Student: The target is an FMN-binding negative transcriptional regulator from Shewanella.

Target sequence: MYIPLAMAMTDESQVFDFIERYPFGLLISNGEQLVPQASHLPFLLDREARAVHCHLARANDHWRLLDGQQVRLVFSGPHAYISPLWYRNQPSVPTWNYSAVHVLGRARCLPATESIPLLMRMCDRFDPELTGRTEVLAPEYVERLSKAIVAVTIEIASLEAKVKYGQHKKTADQQGVFDGLSSSSSAEAQGLAADMLRLDIGTGRD

Starting nanobody, numbered sequentially along the chain: DVQLQESGGGLVQAGGSLRLSCAASGSISDRGLYGWWRQAPGKEREFVARILRGGRILLADSVKGRFTISIDSAENTLALQMNRLKPEDTAVYYCFALADRAYWGQGTQVTVSS

Computed backbone of the complex, before any changes:
Amino acid sequence: MYIPLAMAMTDESQVFDFIERYPFGLLISNGEQLVPQASHLPFLLDREARAVHCHLARANDHWRLLDGQQVRLVFSGPHAYISPLWYRNQPSVPTWNYSAVHVLGRARCLPATESIPLLMRMCDRFDPELTGRTEVLAPEYVERLSKAIVAVTIEIASLEAKVKYGQHKKTADQQGVFDGLSSSSSAEAQGLAADMLRLDIGTGRD
Amino acid sequence: DVQLQESGGGLVQAGGSLRLSCAASGSISDRGLYGWWRQAPGKEREFVARILRGGRILLADSVKGRFTISIDSAENTLALQMNRLKPEDTAVYYCFALADRAYWGQGTQVTVSS
Repeated sequence: MYIPLAMAMTDESQVFDFIERYPFGLLISNGEQLVPQASHLPFLLDREARAVHCHLARANDHWRLLDGQQVRLVFSGPHAYISPLWYRNQPSVPTWNYSAVHVLGRARCLPATESIPLLMRMCDRFDPELTGRTEVLAPEYVERLSKAIVAVTIEIASLEAKVKYGQHKKTADQQGVFDGLSSSSSAEAQGLAADMLRLDIGTGRD
Repeated sequence: DVQLQESGGGLVQAGGSLRLSCAASGSISDRGLYGWWRQAPGKEREFVARILRGGRILLADSVKGRFTISIDSAENTLALQMNRLKPEDTAVYYCFALADRAYWGQGTQVTVSS
């Protein structure tokens, strides 16, 4: 990923927080005939193991050559179009601001005996009220589901993290951009403005 | 999570004044912002005003000089003072907070009769 120095997020704890905040990502691996394989999946970060867990439907052929491969995971944060009409300093050009994390690592397909524990950890992460509701998530249904999936672990080798929120612009331009985003009815613009506030990046505060 | 509850809407004659209030529940971070949006019948929701916790204000051009936004941090409440009201100001007014995401109130009706 192209990451200018001013846009790099280098604190591993913050990168891990990003993955947990935006856990629906993209698994990319080498494919046949120079065409990458890609699957959109929810991921569970395991900080102690320095790994990211997911599962694929067994009918999704992506898993068949995945074991032992080097893979790339992509986690996408907020993004929005940035109008040059919002800048105080003109002329200027349009751009898109965004944040993203890439994980490079080795994939390992887990044995079937590890599938139910992983499914339950993922349920607990994303819907903790569901855990223990056996009238809804019946144990025999969970057992059938576990046979229809392939659990996968990606051992983290390296992290690449970018936050492009306009921090490289002058303060007045940052204020104009933040005013434009926070007064827009676009959900994308509001989502980016919210993250700029949370991180205190690109808001034009002195 | 933030929950927002508006009050102070009603019927007023053109040239009159209203004060809207919004009670916020839950904590909003020091980096959050509060504001007001409105939606007239058959139109899209439009920005009216916002205030940062540090006091920096933005007003829509259509309300500049007529509306004032304020926040009472001790009471965790937001106010919109609306003066010199026009029939064009008739809309449902929504309290808004932007923190980790956008939070919206249920809305309060403001009707300005000519």

Tutor: Every structure and binding outcome here is computed, not measured.

Student: What does L58M/L98R do to the nanobody?

Tutor: It is predicted to be severely damaging, leaving no reliable binding pose. Leu58 in CDR2 rests against target Asp179, and Leu98 in CDR3 against target Gln190, Ala193, Ala194 and Leu197. That largely nonpolar helical patch probably suits a charged arginine badly, though Met58 may contribute. The starting sequence remains the working design.

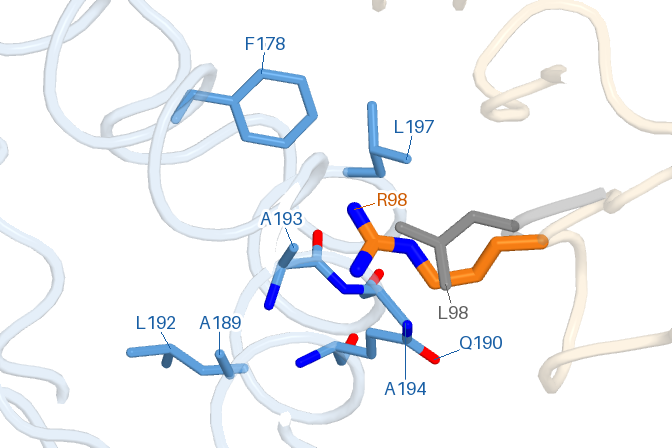
L98R overlaid on the earlier pose near target Ala193, Ala194 and Leu197, with the old side chain gray, the new one orange and target residues blue. Throughout, dashed lines are the polar contacts of just the one model drawn; the text counts only contacts that most of the models share.

Student: What about L52F/A99K/A102S?

Tutor: This mutant is a better predicted binder and becomes the working design. In CDR2, Leu52 only grazes target Phe178, whereas Phe52 packs against target Phe178, Leu197 and Thr203. Binder Arg53 gains a salt bridge to target Asp200, while binder Arg31 loses packing. Lys99 and Ser102 in CDR3 make only light contact, so the ring filling a hydrophobic patch is the likeliest cause, though it isn't isolated.

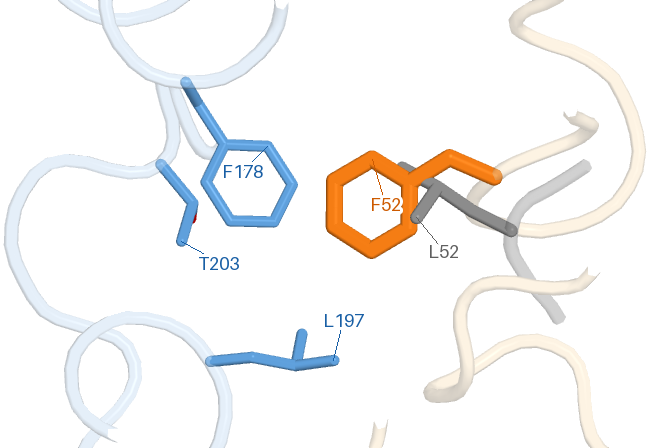
L52F beside target Phe178, Leu197 and Thr203.

Student: And R50K/R56Y/F96L?

Tutor: That is a far poorer predicted binder, with no credible pose. Both CDR2 arginines form salt bridges with target Asp179. Arg56 also packs on target Gln175 and hydrogen-bonds to the target's Thr203 backbone. Lysine keeps its charge but tyrosine does not, so position 56 is suspect. Phe96 in CDR3 only brushes target Gln190.

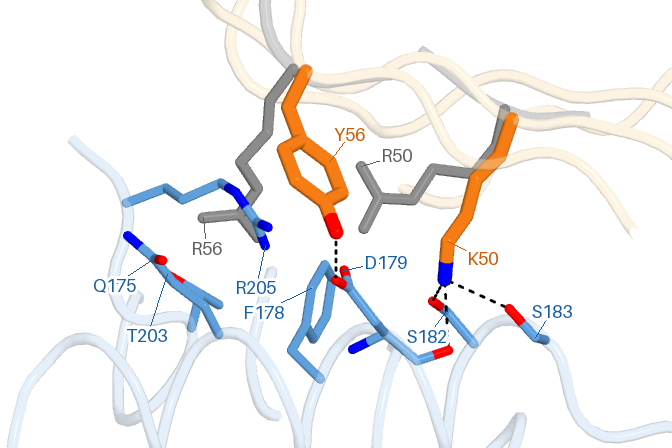
R56Y and R50K near target Gln175, Asp179 and Thr203.

Student: How does G32N/G55N fare?

Tutor: The pair is predicted to be advantageous and joins the working design. Neither position, in CDR1 and CDR2 respectively, steadily touches the target before or after, so contacts don't explain the gain.

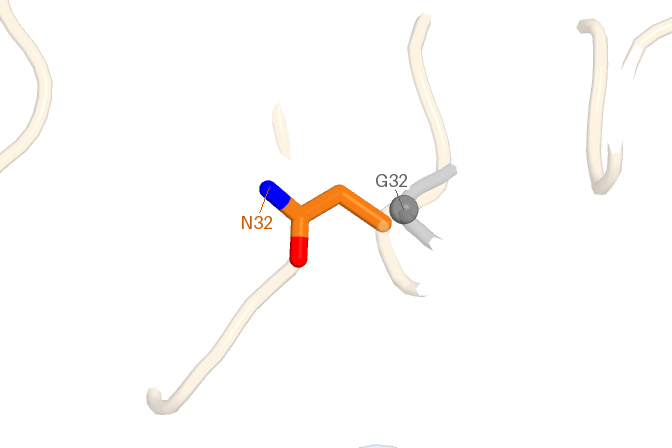
G32N, with no target residue close enough to draw.

Student: What happens with L98W/K99D/D100F?

Tutor: These CDR3 mutations are predicted to be very damaging, and no dependable pose emerges. Tryptophan may be too bulky for Leu98's place against target Ala193, Ala194 and Leu197. Binder Lys99 and Asp100 are peripheral, but their charge changes could also matter.

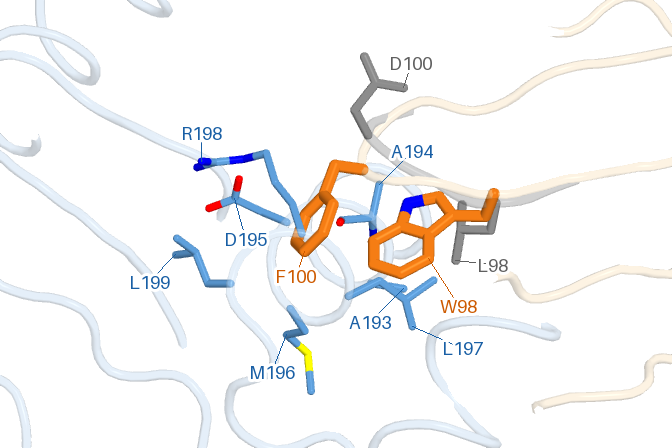
L98W and D100F overlaid on the earlier pose near target Ala194, Leu197 and Arg198.

Student: And R31M/R53S/F96D?

Tutor: It is a poorer predicted binder. Ser53 gives up the salt bridge to target Asp200 and most contact with target Arg205, and Asp96 loses the ring's packing on target Gln190. Met31 in CDR1 and binder Phe52 now lean on target Arg205, apparently without compensating.

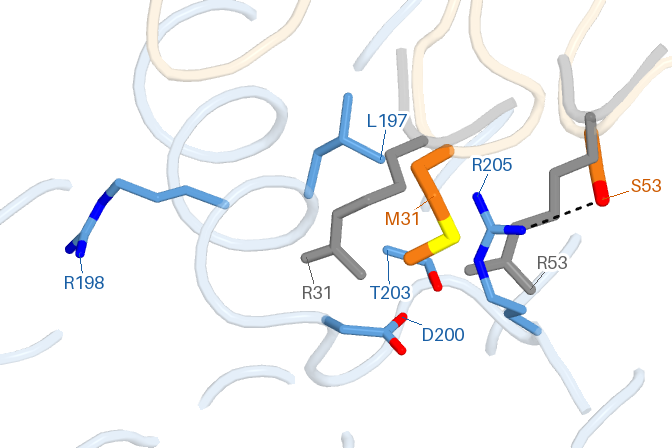
R53S and R31M near target Asp200 and Arg205.

Student: What does L33D/R56P do?

Tutor: The predicted damage is severe, with no trustworthy pose. Leu33 in CDR1 lies against target Phe178, an unwelcoming neighbor for a carboxylate. Proline can supply neither Arg56's salt bridge nor its hydrogen bond, and may distort the loop.

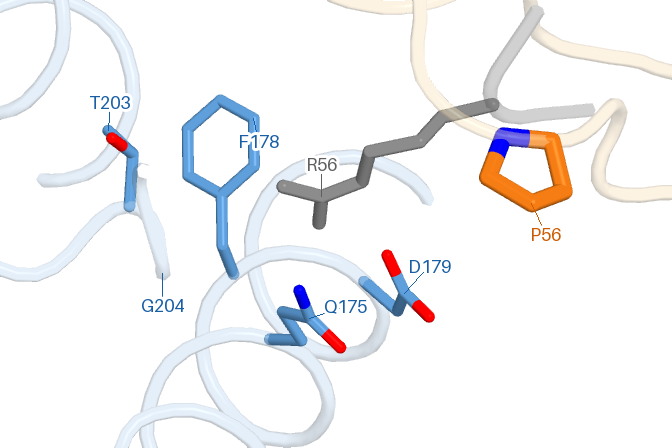
R56P overlaid on the earlier pose near target Gln175, Asp179 and Thr203.

Student: How about R56G/R101G?

Tutor: This mutant is a poorer predicted binder. Gly56 keeps none of the arginine's contacts with target Gln175, Asp179 and Thr203. Position 101 in CDR3 skims target Ala194 either way, which points to position 56.

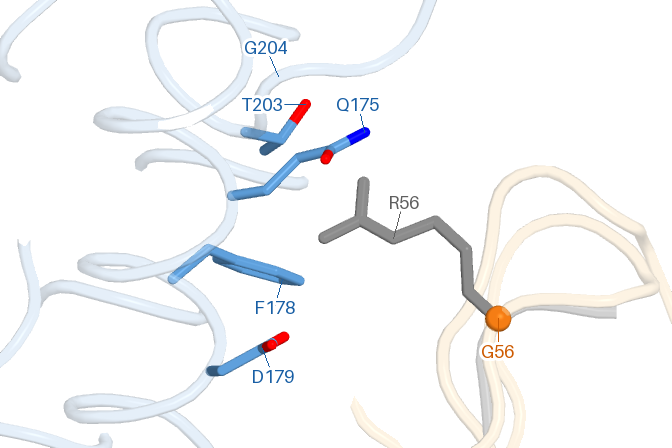
R56G near target Gln175, Asp179 and Thr203.

Student: And L33Y/F52W/R56S?

Tutor: Together they are predicted to be damaging, and the pose shifts. Tyr33 adds contact with target Leu197, but Trp52 leaves target Phe178 and Thr203 for Asp200 and Arg205. Ser56 touches target Arg205 and has no salt bridge. The binder's framework residues Trp37 and Phe47 lose their hold on target Ser183 to Ser185. Larger rings and the missing arginine may both unsettle the fit.

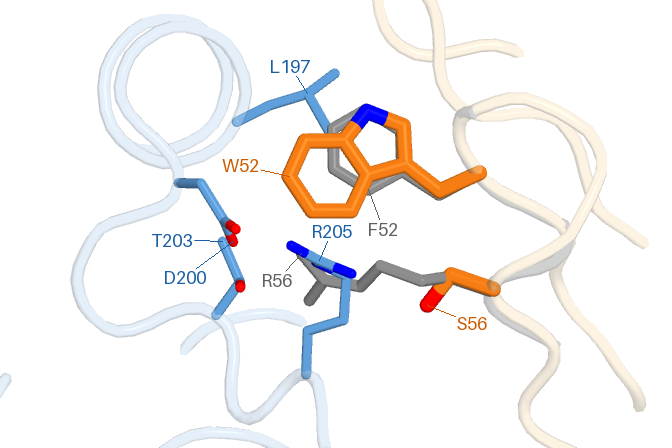
F52W and R56S near target Leu197, Asp200 and Arg205, with the old binder overlaid on the new pose.

Student: What does R101G do alone?

Tutor: It is predicted to be tolerated, changing little, and is not carried forward. Both residues only graze target Ala194, so this arginine seems dispensable.

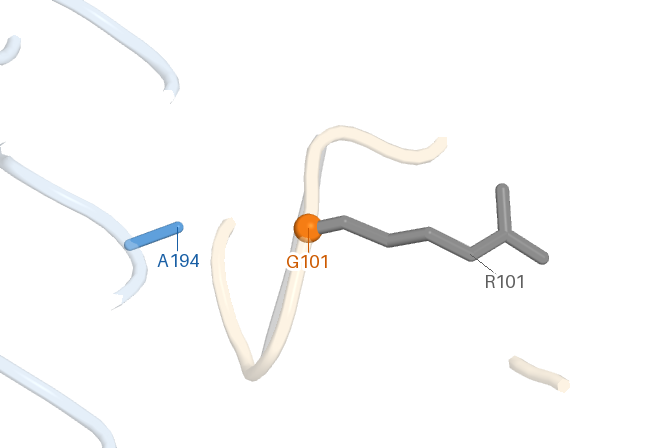
R101G beside target Ala194.

Student: And R56G alone?

Tutor: That mutant is a far poorer predicted binder. All steady target contact at position 56 disappears, as does binder Arg53's salt bridge to target Asp200. This isolates Arg56 as important, probably because its long, charged side chain links a target helix to the following loop. The contacts don't clearly explain why the double mutant suffers less.

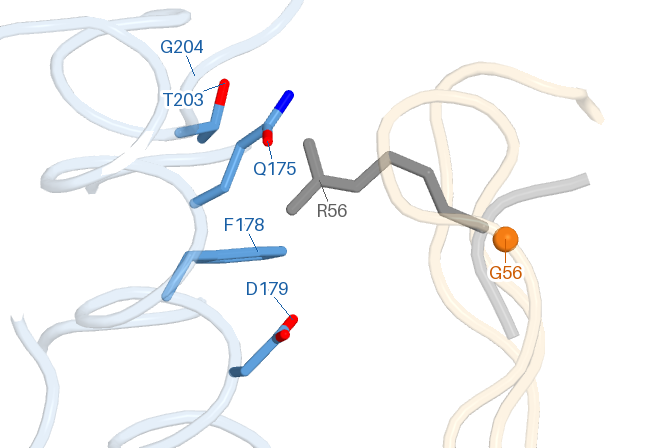
R56G near target Phe178, Asp179 and Thr203.

Student: What about R50V/R53E/R56H?

Tutor: It is predicted to be highly damaging, without a convincing pose. Three arginines that pair with target Asp179 or Asp200 go at once, and Glu53 would put a negative charge near the latter. Losing Arg56 could be enough by itself.

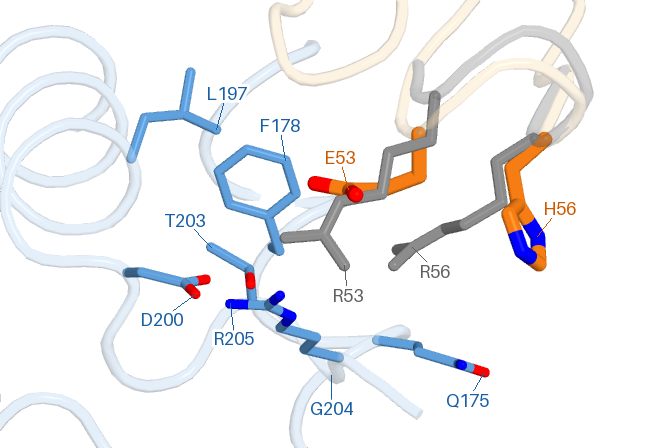
R56H and R53E overlaid on the earlier pose near target Gln175, Asp200 and Arg205.

Student: How does R56S/F96L/L98I come out?

Tutor: It is a much poorer predicted binder, and its placement is unresolved. Serine lacks Arg56's reach and charge. Leu96 and Ile98 stay hydrophobic but change the shapes facing target Gln190 and Leu197, and their share of the harm is unknown.

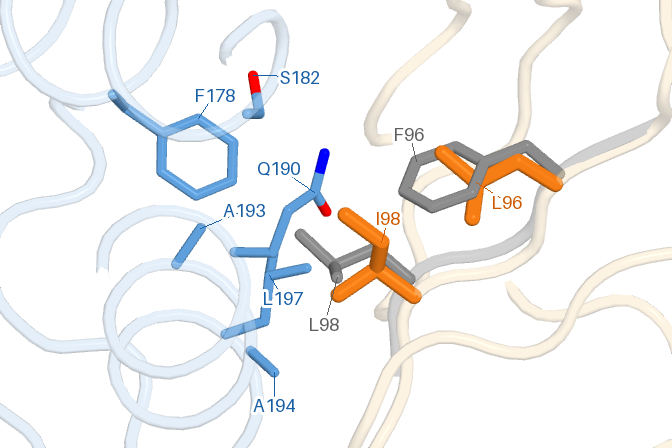
L98I and F96L near target Gln190, Ala193 and Leu197.

Student: What does R50S do?

Tutor: It is predicted to be advantageous and enters the working design. Ser50 gives up the salt bridge to target Asp179 and makes no steady contact, while binder Leu98 gains packing on target Phe178. With Arg56 already pairing with that aspartate, a second arginine may hinder close packing more than it helps. The earlier mutations at 50 both came with the loss of Arg56, which could mask any benefit.

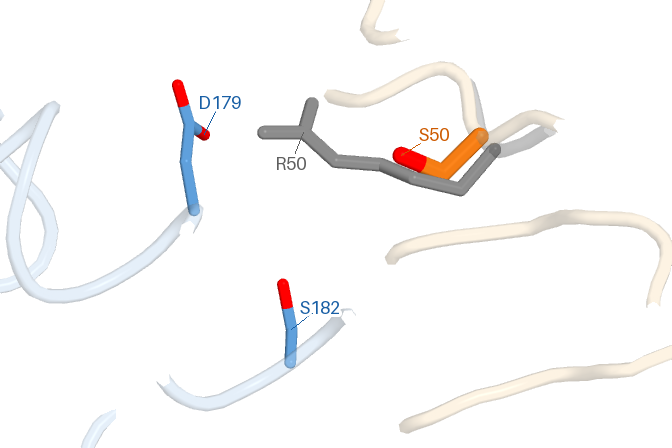
R50S near target Asp179 and Ser182.

Student: And L58Y/L98V?

Tutor: The result is a poorer predicted binder, in a different pose. Tyr58 leaves target Asp179, hydrogen-bonds to the target's Pro128 backbone and packs on its Glu129 and Thr131 to Arg133. Val98 touches only target Pro139. Valine may be too short for the original patch, or tyrosine too large beside the helix.

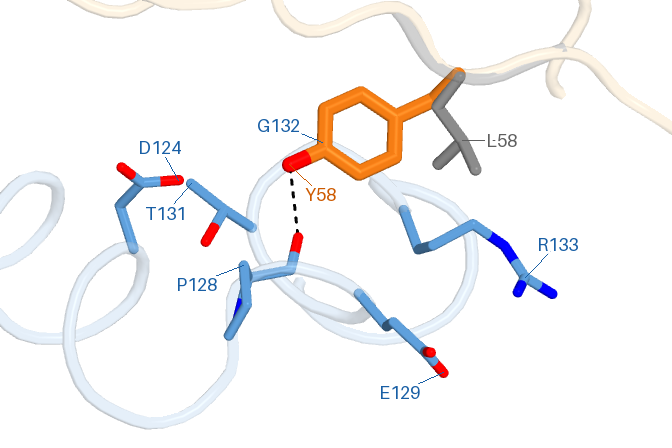
L58Y near target Pro128, Glu129 and Arg133, with the old binder overlaid on the new pose.

Student: What about L33A/R101Y?

Tutor: This pair is predicted to be strongly damaging. Ala33 still touches target Phe178, Tyr101 still skims target Ala194, and binder Phe96 and Leu98 even gain contacts, so the contacts explain little. Alanine may cover the ring too thinly, though tolerance of glycine at 101 doesn't clear tyrosine.

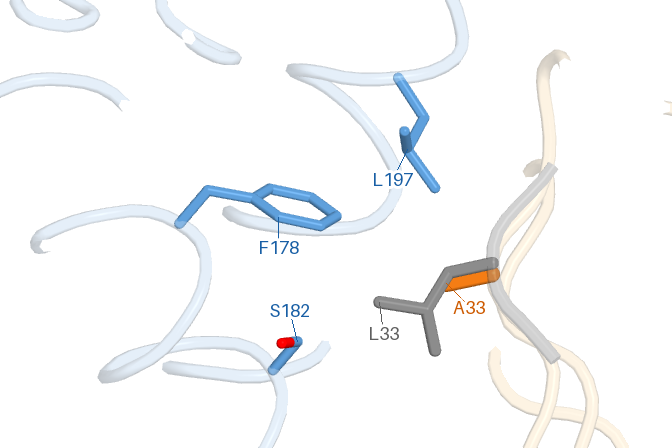
L33A near target Phe178, Ser182 and Leu197.

Student: And R31H/F52Y/R56A?

Tutor: That is a far poorer predicted binder, lacking a reliable pose. Arg31 only brushes target Leu197, but Tyr52 would bring a hydroxyl to a largely hydrophobic patch, and Ala56 removes the arginine already seen to matter.

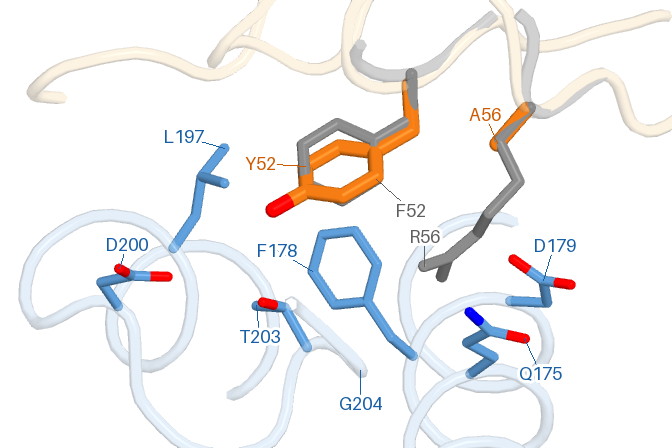
F52Y and R56A overlaid on the earlier pose near target Phe178, Asp179 and Leu197.

Student: What does K99N/S102R do?

Tutor: It is predicted to be damaging. Ser102 hydrogen-bonds to target Gln190 in the working design, whereas Arg102 only packs there. Asn99 loses a faint contact with target Arg198, and binder Leu98 parts from target Phe178. A small polar residue may seat CDR3 better, though the two mutations aren't separated.

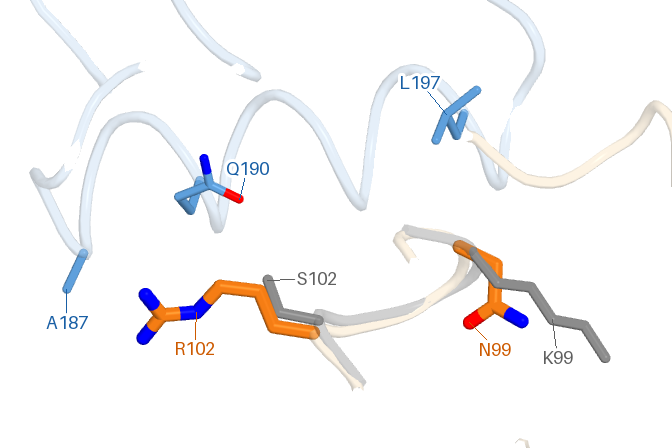
K99N and S102R near target Gln190 and Leu197.

Student: Which design is best overall?

Tutor: The working design carrying G32N/R50S/L52F/G55N/A99K/A102S is a far better predicted binder than the start, with a confidently modelled interface.

Its sequence is: DVQLQESGGGLVQAGGSLRLSCAASGSISDRNLYGWWRQAPGKEREFVASIFRGNRILLADSVKGRFTISIDSAENTLALQMNRLKPEDTAVYYCFALKDRSYWGQGTQVTVSS

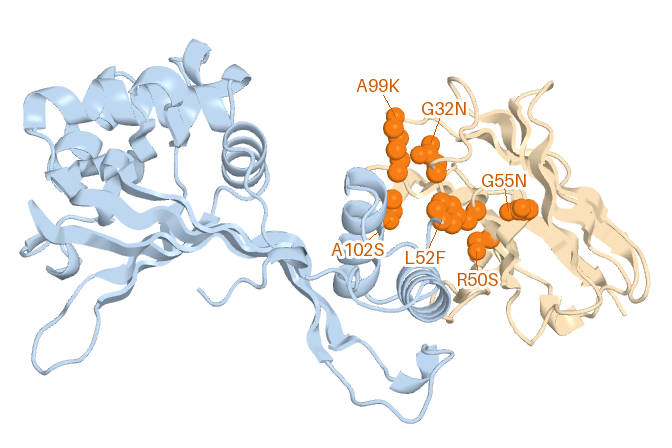
The final complex, with the target pale blue, the binder pale orange and side chains that differ from the start as orange spheres.

Student: So what does this target want from a binder?

Tutor: The predictions favor hydrophobic cover for target Phe178 and Leu197, supplied by binder Leu33, Phe52 and Leu98, with Leu98 also reaching target Ala193 and Ala194. They favor arginine at binder position 56, pairing with target Asp179 and bonding to the target's Thr203 backbone, alongside a small serine at 50 and the asparagines at 32 and 55.

Around this core, binder Ser102 hydrogen-bonds to target Gln190, Leu58 rests on target Asp179, and Trp37 and Phe47 cover target Ser183 to Ser185. Binder Arg53 packs on target Arg205 despite their like charges, and no longer bridges to target Asp200.

The clearest thing to avoid is losing Arg56. Charged, smaller or bulkier replacements at 33 and 98, and tyrosine or tryptophan at 52, also look unfavorable, though that evidence comes only from combined mutations.